The target is YbeY from Clostridium perfringens, an endoribonuclease from a family that helps bacteria process ribosomal RNA. The site spans a set of strands, an adjoining helix and nearby loops, mixing hydrophobic side chains with many acidic ones.

Target sequence: MIFIDNRQNKFEVTEELTKKLEEVISFVLKEEKVKEDCEVSLVFVDNEEIRGINNETRGIDRATDVLSFPMIDYPEDKVYKDVYLEHEFDKCYFDGDELILGDIVLSLERTKEQSIEFNHSFEREACYLVTHSVLHLLGYDHMEEEEKARMRGREEELLGKLNITRES

The starting design is a helical minibinder of 64 residues: SSEFFRGMNRAETRAAFRQAFHAYITALKRAKQNGESEEVIQAIRDAFDETVAILKERLAEVLQ

All structures and binding outcomes here are computed predictions, with nothing measured in the lab. Each variant changes binder residues in the parent, meaning the best design so far.

## Variant 1: F21L/I25L

What happens with leucine at both 21 and 25, a turn apart on helix 1?

Result: F21L/I25L comes out ahead in the prediction and becomes the parent. F21 touches the target's V43, F69, D103 and V105, whereas L21 keeps only F69. Position 25 shifts from target F3 to D5, V43 and D103. The leucines may share this surface more comfortably, though this variant cannot separate their effects.

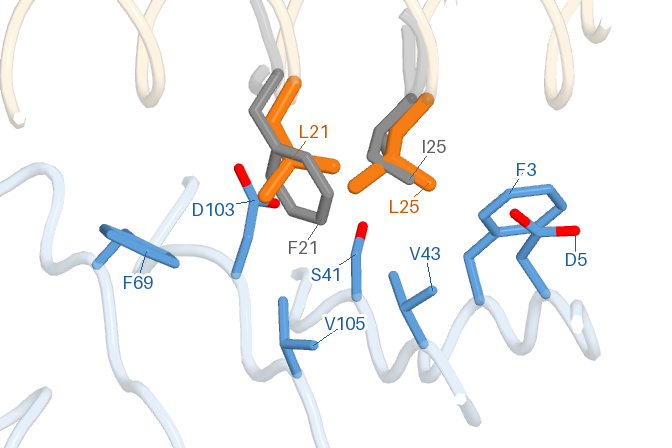
F21L/I25L near target F3, V43, F69 and D103, with old side chains gray, new ones orange and target residues blue. Here and below, any dashes link polar atoms that lie close in one sampled model; the discussion ignores those that don't recur across predictions.

## Variant 2: T13V/R30Y

How does helix 1 respond to valine at 13 and tyrosine at 30?

Result: T13V/R30Y comes out about level, so the parent stays. Neither residue at 13 makes a lasting contact with the target. Y30 replaces a salt bridge to target D95 with a hydrogen bond and packing, apparently an even trade.

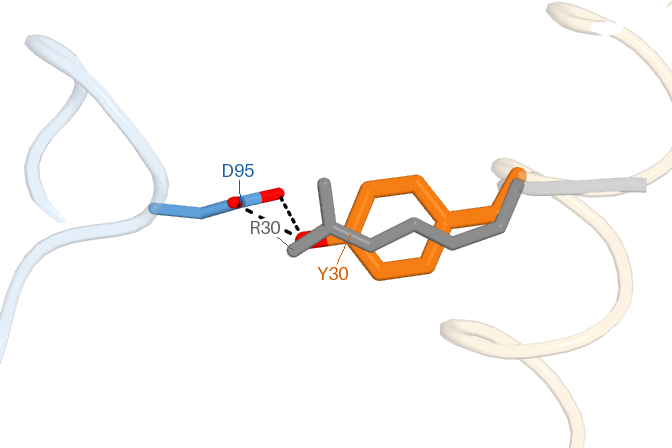
R30Y beside target D95.

## Variant 3: H22D/R45Q

What about aspartate at 22 on helix 1, with glutamine at 45 on helix 2?

Result: The prediction puts H22D/R45Q far behind, with no reliable placement on the target. In the parent, H22 touches target M71 and hydrogen-bonds to D103, while R45 forms a salt bridge with target D5. Facing one acid with another and removing a positive partner could both hurt.

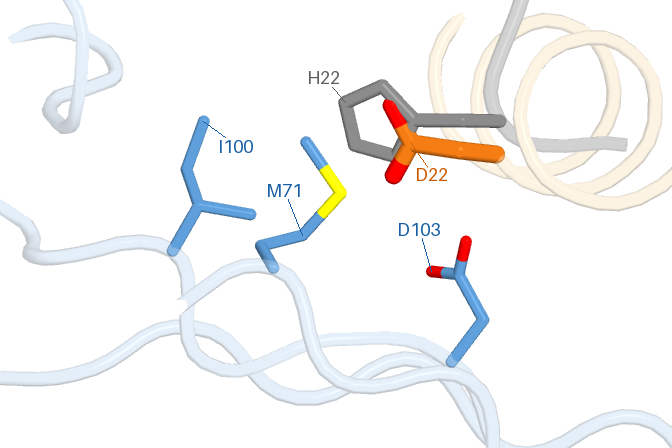
H22D overlaid on the parent's pose, near target M71, I100 and D103.

## Variant 4: L21N

What does a polar asparagine do at 21?

Result: L21N comes out behind. It exchanges packing against target F69 for a hydrogen bond to D103, and the binder's R10 and R14 gain hydrogen bonds to the target backbone. Hydrophobic contact here seems to be worth more than those additions.

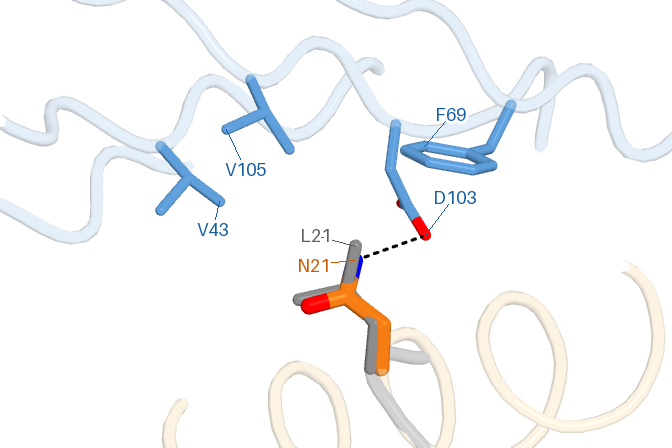
L21N among target V43, F69, D103 and V105.

## Variant 5: L28F/L55V

How do a larger residue at 28 on helix 1 and a smaller one at 55 on helix 2 fare?

Result: L28F/L55V falls behind in the prediction. L28 rests against target F3 and D5, but F28 keeps only D5. V55 gains contact with target E56, while the binder's L25, K29 and K56 each lose a contact. The ring may fit poorly, but either change could be responsible.

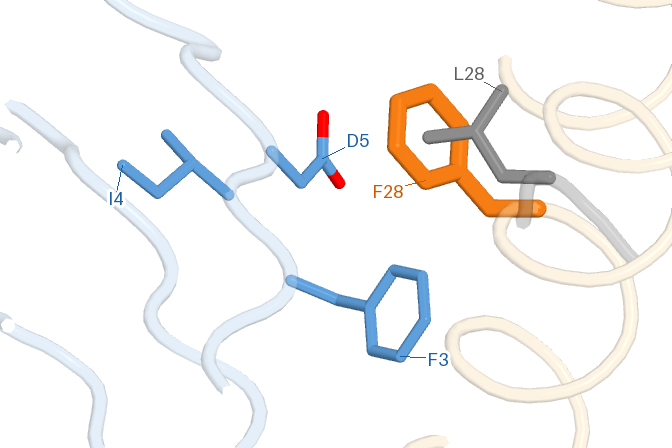
L28F beside target F3, I4 and D5.

## Variant 6: K56Q

What if the lysine at 56 on helix 2 becomes glutamine?

Result: K56Q comes out ahead and is carried forward. Despite their opposite charges, K56 only packs against target E56. Q56 keeps that packing and adds hydrogen bonds, including one involving the backbone. These direct polar links plausibly secure the binder against the target's helix.

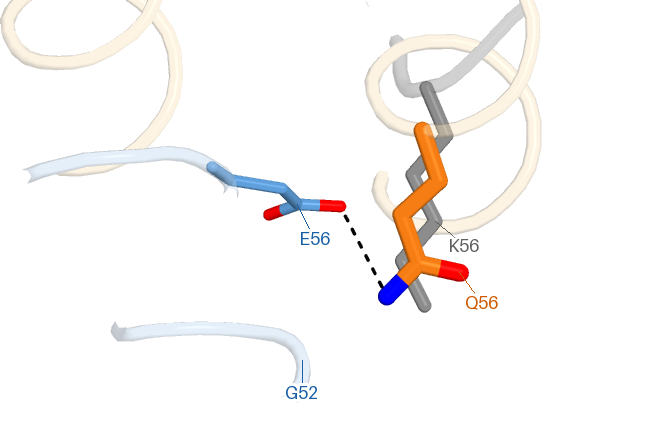
K56Q near target G52 and E56.

## Variant 7: F17Y/Q56T

What do hydroxyl groups bring at 17 on helix 1 and at 56?

Result: F17Y/Q56T roughly ties in the prediction and is not kept. Y17 touches target I53, T57 and F69 just as F17 does, and T56 retains the hydrogen bonds to target E56, though not the packing. Both appear to be adequate stand-ins.

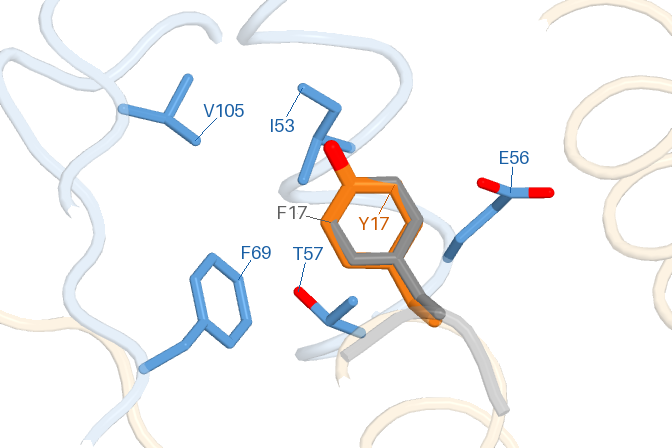
F17Y among target I53, T57 and F69.

## Variant 8: F17L/V52H

How does leucine at 17 combine with histidine at 52 on helix 2?

Result: F17L/V52H comes out behind the parent. L17 keeps target I53 and T57 but swaps F69 for E56. H52 hydrogen-bonds to and packs against target E56, which V52 only grazes. Losing aromatic contact may outweigh that gain, although neither change is tested alone.

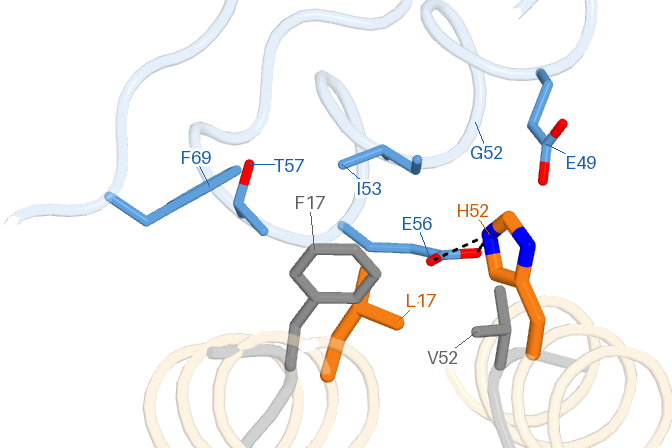
F17L/V52H near target I53, E56, T57 and F69.

## Variant 9: K29G

What happens with glycine at 29 on helix 1?

Result: K29G lands far behind, and the prediction finds no dependable binding position. K29 lies against target F3 and forms salt bridges with E39 and D95. Glycine can do neither and also tends to destabilize helices, so both contacts and shape may suffer.

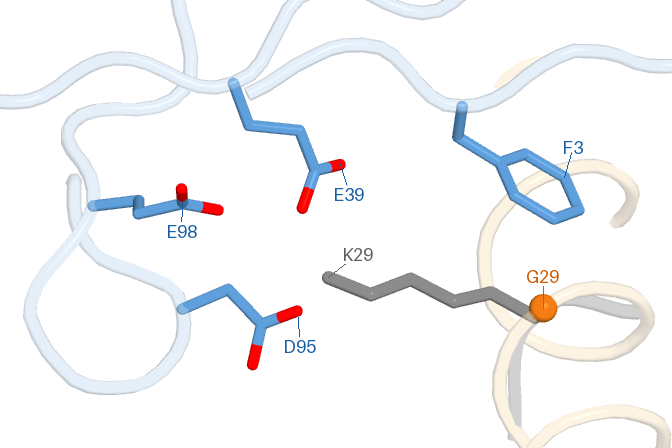
K29G overlaid on the parent's pose, near target F3, E39 and D95.

## Variant 10: L21F

How does the original phenylalanine at 21 perform in this parent?

Result: L21F comes out behind in the prediction. The ring keeps target F69 and reaches V43 and V105, but loses D103. The binder's R10 and T13 also lose contact with the target's helix. Leucine is favored here, perhaps because the bulkier ring alters how helix 1 sits.

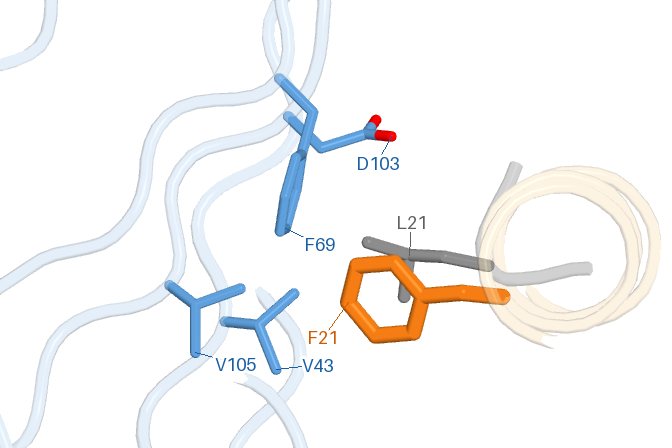
L21F among target V43, F69, D103 and V105.

## Variant 11: H22Y/R45E

What follows from tyrosine at 22 and glutamate at 45?

Result: H22Y/R45E comes out far behind, without a trustworthy model of the complex. The parent's H22 fits against target M71 and I100 and hydrogen-bonds to D103, an arrangement tyrosine may be too large for. E45 would turn a salt bridge with target D5 into likely repulsion. Either could explain the drop.

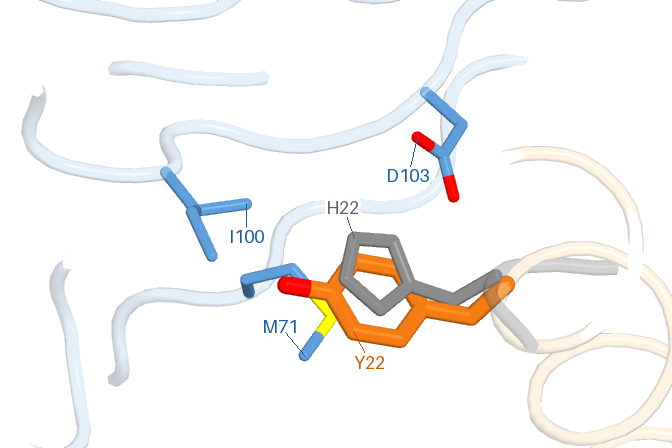
H22Y overlaid on the parent's pose, near target M71, I100 and D103.

## Variant 12: L25P/K29R

How does helix 1 take proline at 25 and arginine at 29?

Result: L25P/K29R trails far behind and cannot be placed with confidence. In the parent, L25 covers target F3, D5, V43 and D103, and K29 pairs with target E39 and D95. Arginine preserves the charge, so the likelier cause is proline, which removes bulk and can kink a helix.

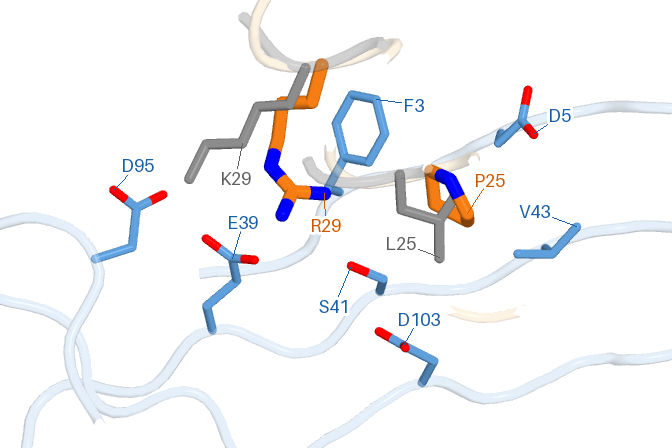
L25P/K29R overlaid on the parent's pose, near target F3, E39, V43 and D95.

## Variant 13: L28Y/L55F

What about aromatic rings at both 28 and 55?

Result: In the prediction, L28Y/L55F comes out far behind. Y28 keeps target F3 and D5 and adds a hydrogen bond to D5, while F55, like L55, only brushes target E56. The binder's R10 and T13 lose some packing, but the contacts do not explain so large a drop.

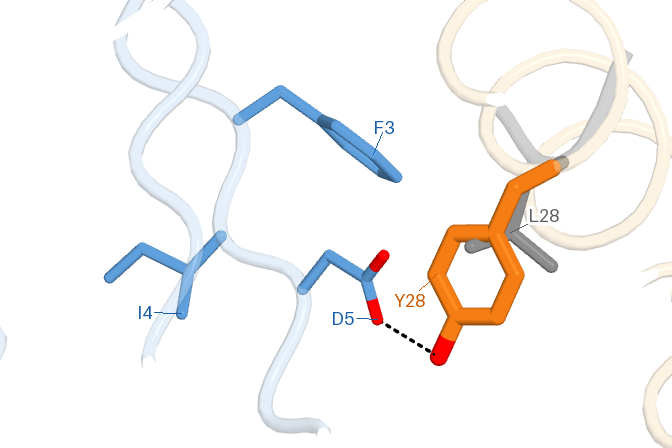
L28Y beside target F3, I4 and D5.

## Variant 14: R18P/F48Y

What do proline at 18 on helix 1 and tyrosine at 48 on helix 2 do?

Result: R18P/F48Y comes out ahead and becomes the parent. P18 gives up a hydrogen bond to the backbone of target P70, keeps F69 and adds T57. Y48 leans on target R7 as F48 does. The binder's R14 gains hydrogen bonds to the backbone of target N55 and E56. Proline usually strains a helix, but its compact ring may fit well here; the credit belongs to the pair.

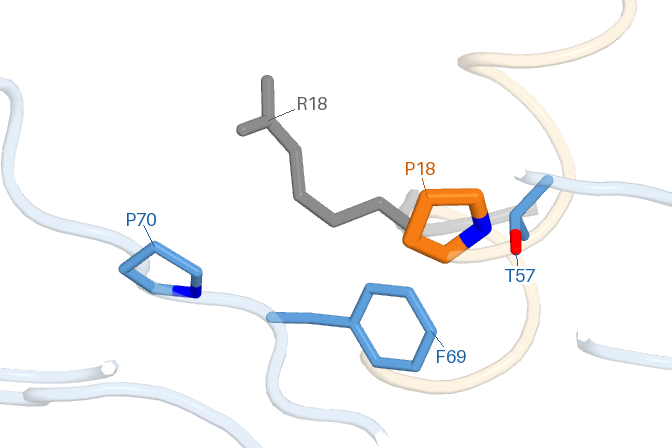
R18P near target T57, F69 and P70.

## Variant 15: L25K

How does a positive charge fare at 25?

Result: The prediction leaves L25K far behind. K25 forms a salt bridge with target E39 and touches F3 and S41, abandoning leucine's contacts with target D5, V43 and D103. The new charge pair apparently cannot replace that central packing.

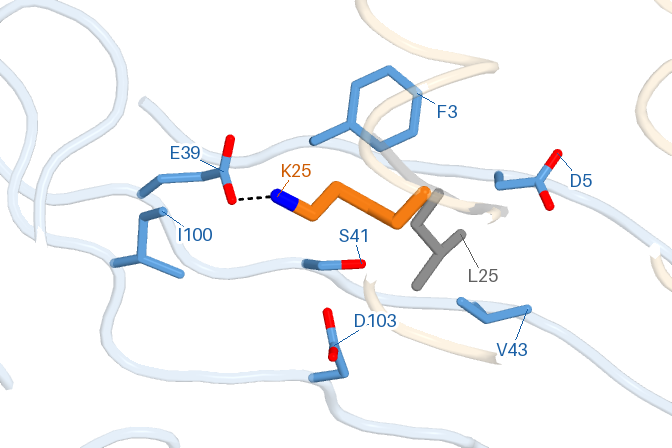
L25K among target F3, E39, S41, V43 and D103.

## Variant 16: K29R/Q56R

What if both 29 and 56 become arginine?

Result: K29R/Q56R comes out about even, leaving the parent in place. R29 preserves lysine's packing with target M1, F3 and E39 and its salt bridges to E39 and D95. R56 trades a hydrogen bond with target E56 for a salt bridge and packing. Both seem to fill the existing roles, which also points toward proline as the problem in L25P/K29R.

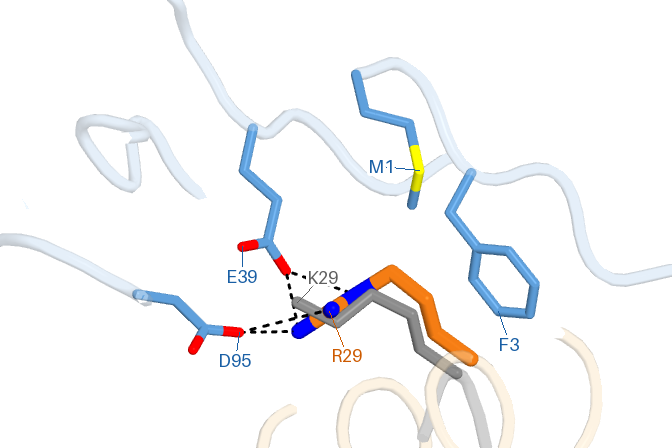
K29R near target M1, F3, E39 and D95.

## Variant 17: R14K/L21V

What is the effect of lysine at 14 and valine at 21 on helix 1?

Result: R14K/L21V comes out far behind in the prediction. K14 loses arginine's hydrogen bonds to the backbone of target N55 and E56, and V21 only skims target F69, where leucine packs. Both changes preserve chemical class but shorten the side chain, so lost reach at either position may be the cause.

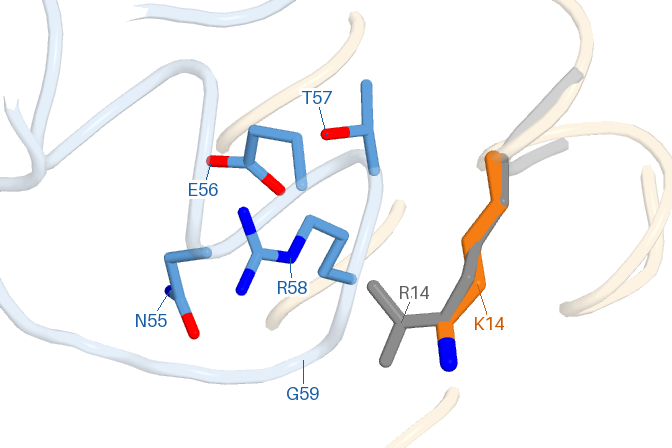
R14K beside target N55, E56 and T57.

## The final design

The best design is variant 14, which carries R18P/F21L/I25L/F48Y/K56Q and comes out far ahead of the start in the prediction, with a confidently modelled interface.

Final sequence: SSEFFRGMNRAETRAAFPQALHAYLTALKRAKQNGESEEVIQAIRDAYDETVAILQERLAEVLQ

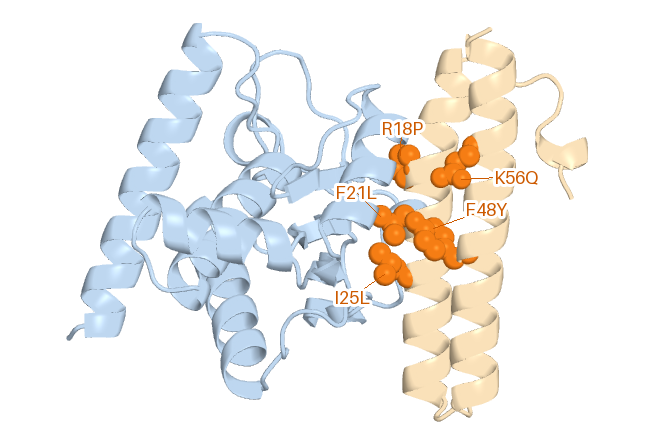
The final complex, with the target pale blue, the binder pale orange and side chains that differ from the start as orange spheres.

## What this target wants

The predictions favor a hydrophobic core on the binder's helix 1, with leucines at 21, 25 and 28 covering target F69, V43 and F3. An aromatic ring at 17 and the P18/Y48 pair also do well, on the evidence of combined changes.

Around that core, they favor polar partners for the target's acids: lysine or arginine at 29 for target E39 and D95, and glutamine at 56 for target E56, with threonine or arginine apparently comparable. The binder's R14, H22 and R45 look worth keeping for their respective links to the target's helix backbone, D103 and D5, although none is changed alone.

The predictions argue against glycine at 29, lysine at 25, and asparagine or phenylalanine at 21. Paired changes also caution against proline at 25, valine at 21, aromatic rings at 28, and acids at 22 or 45, where they would face the target's own negative charges.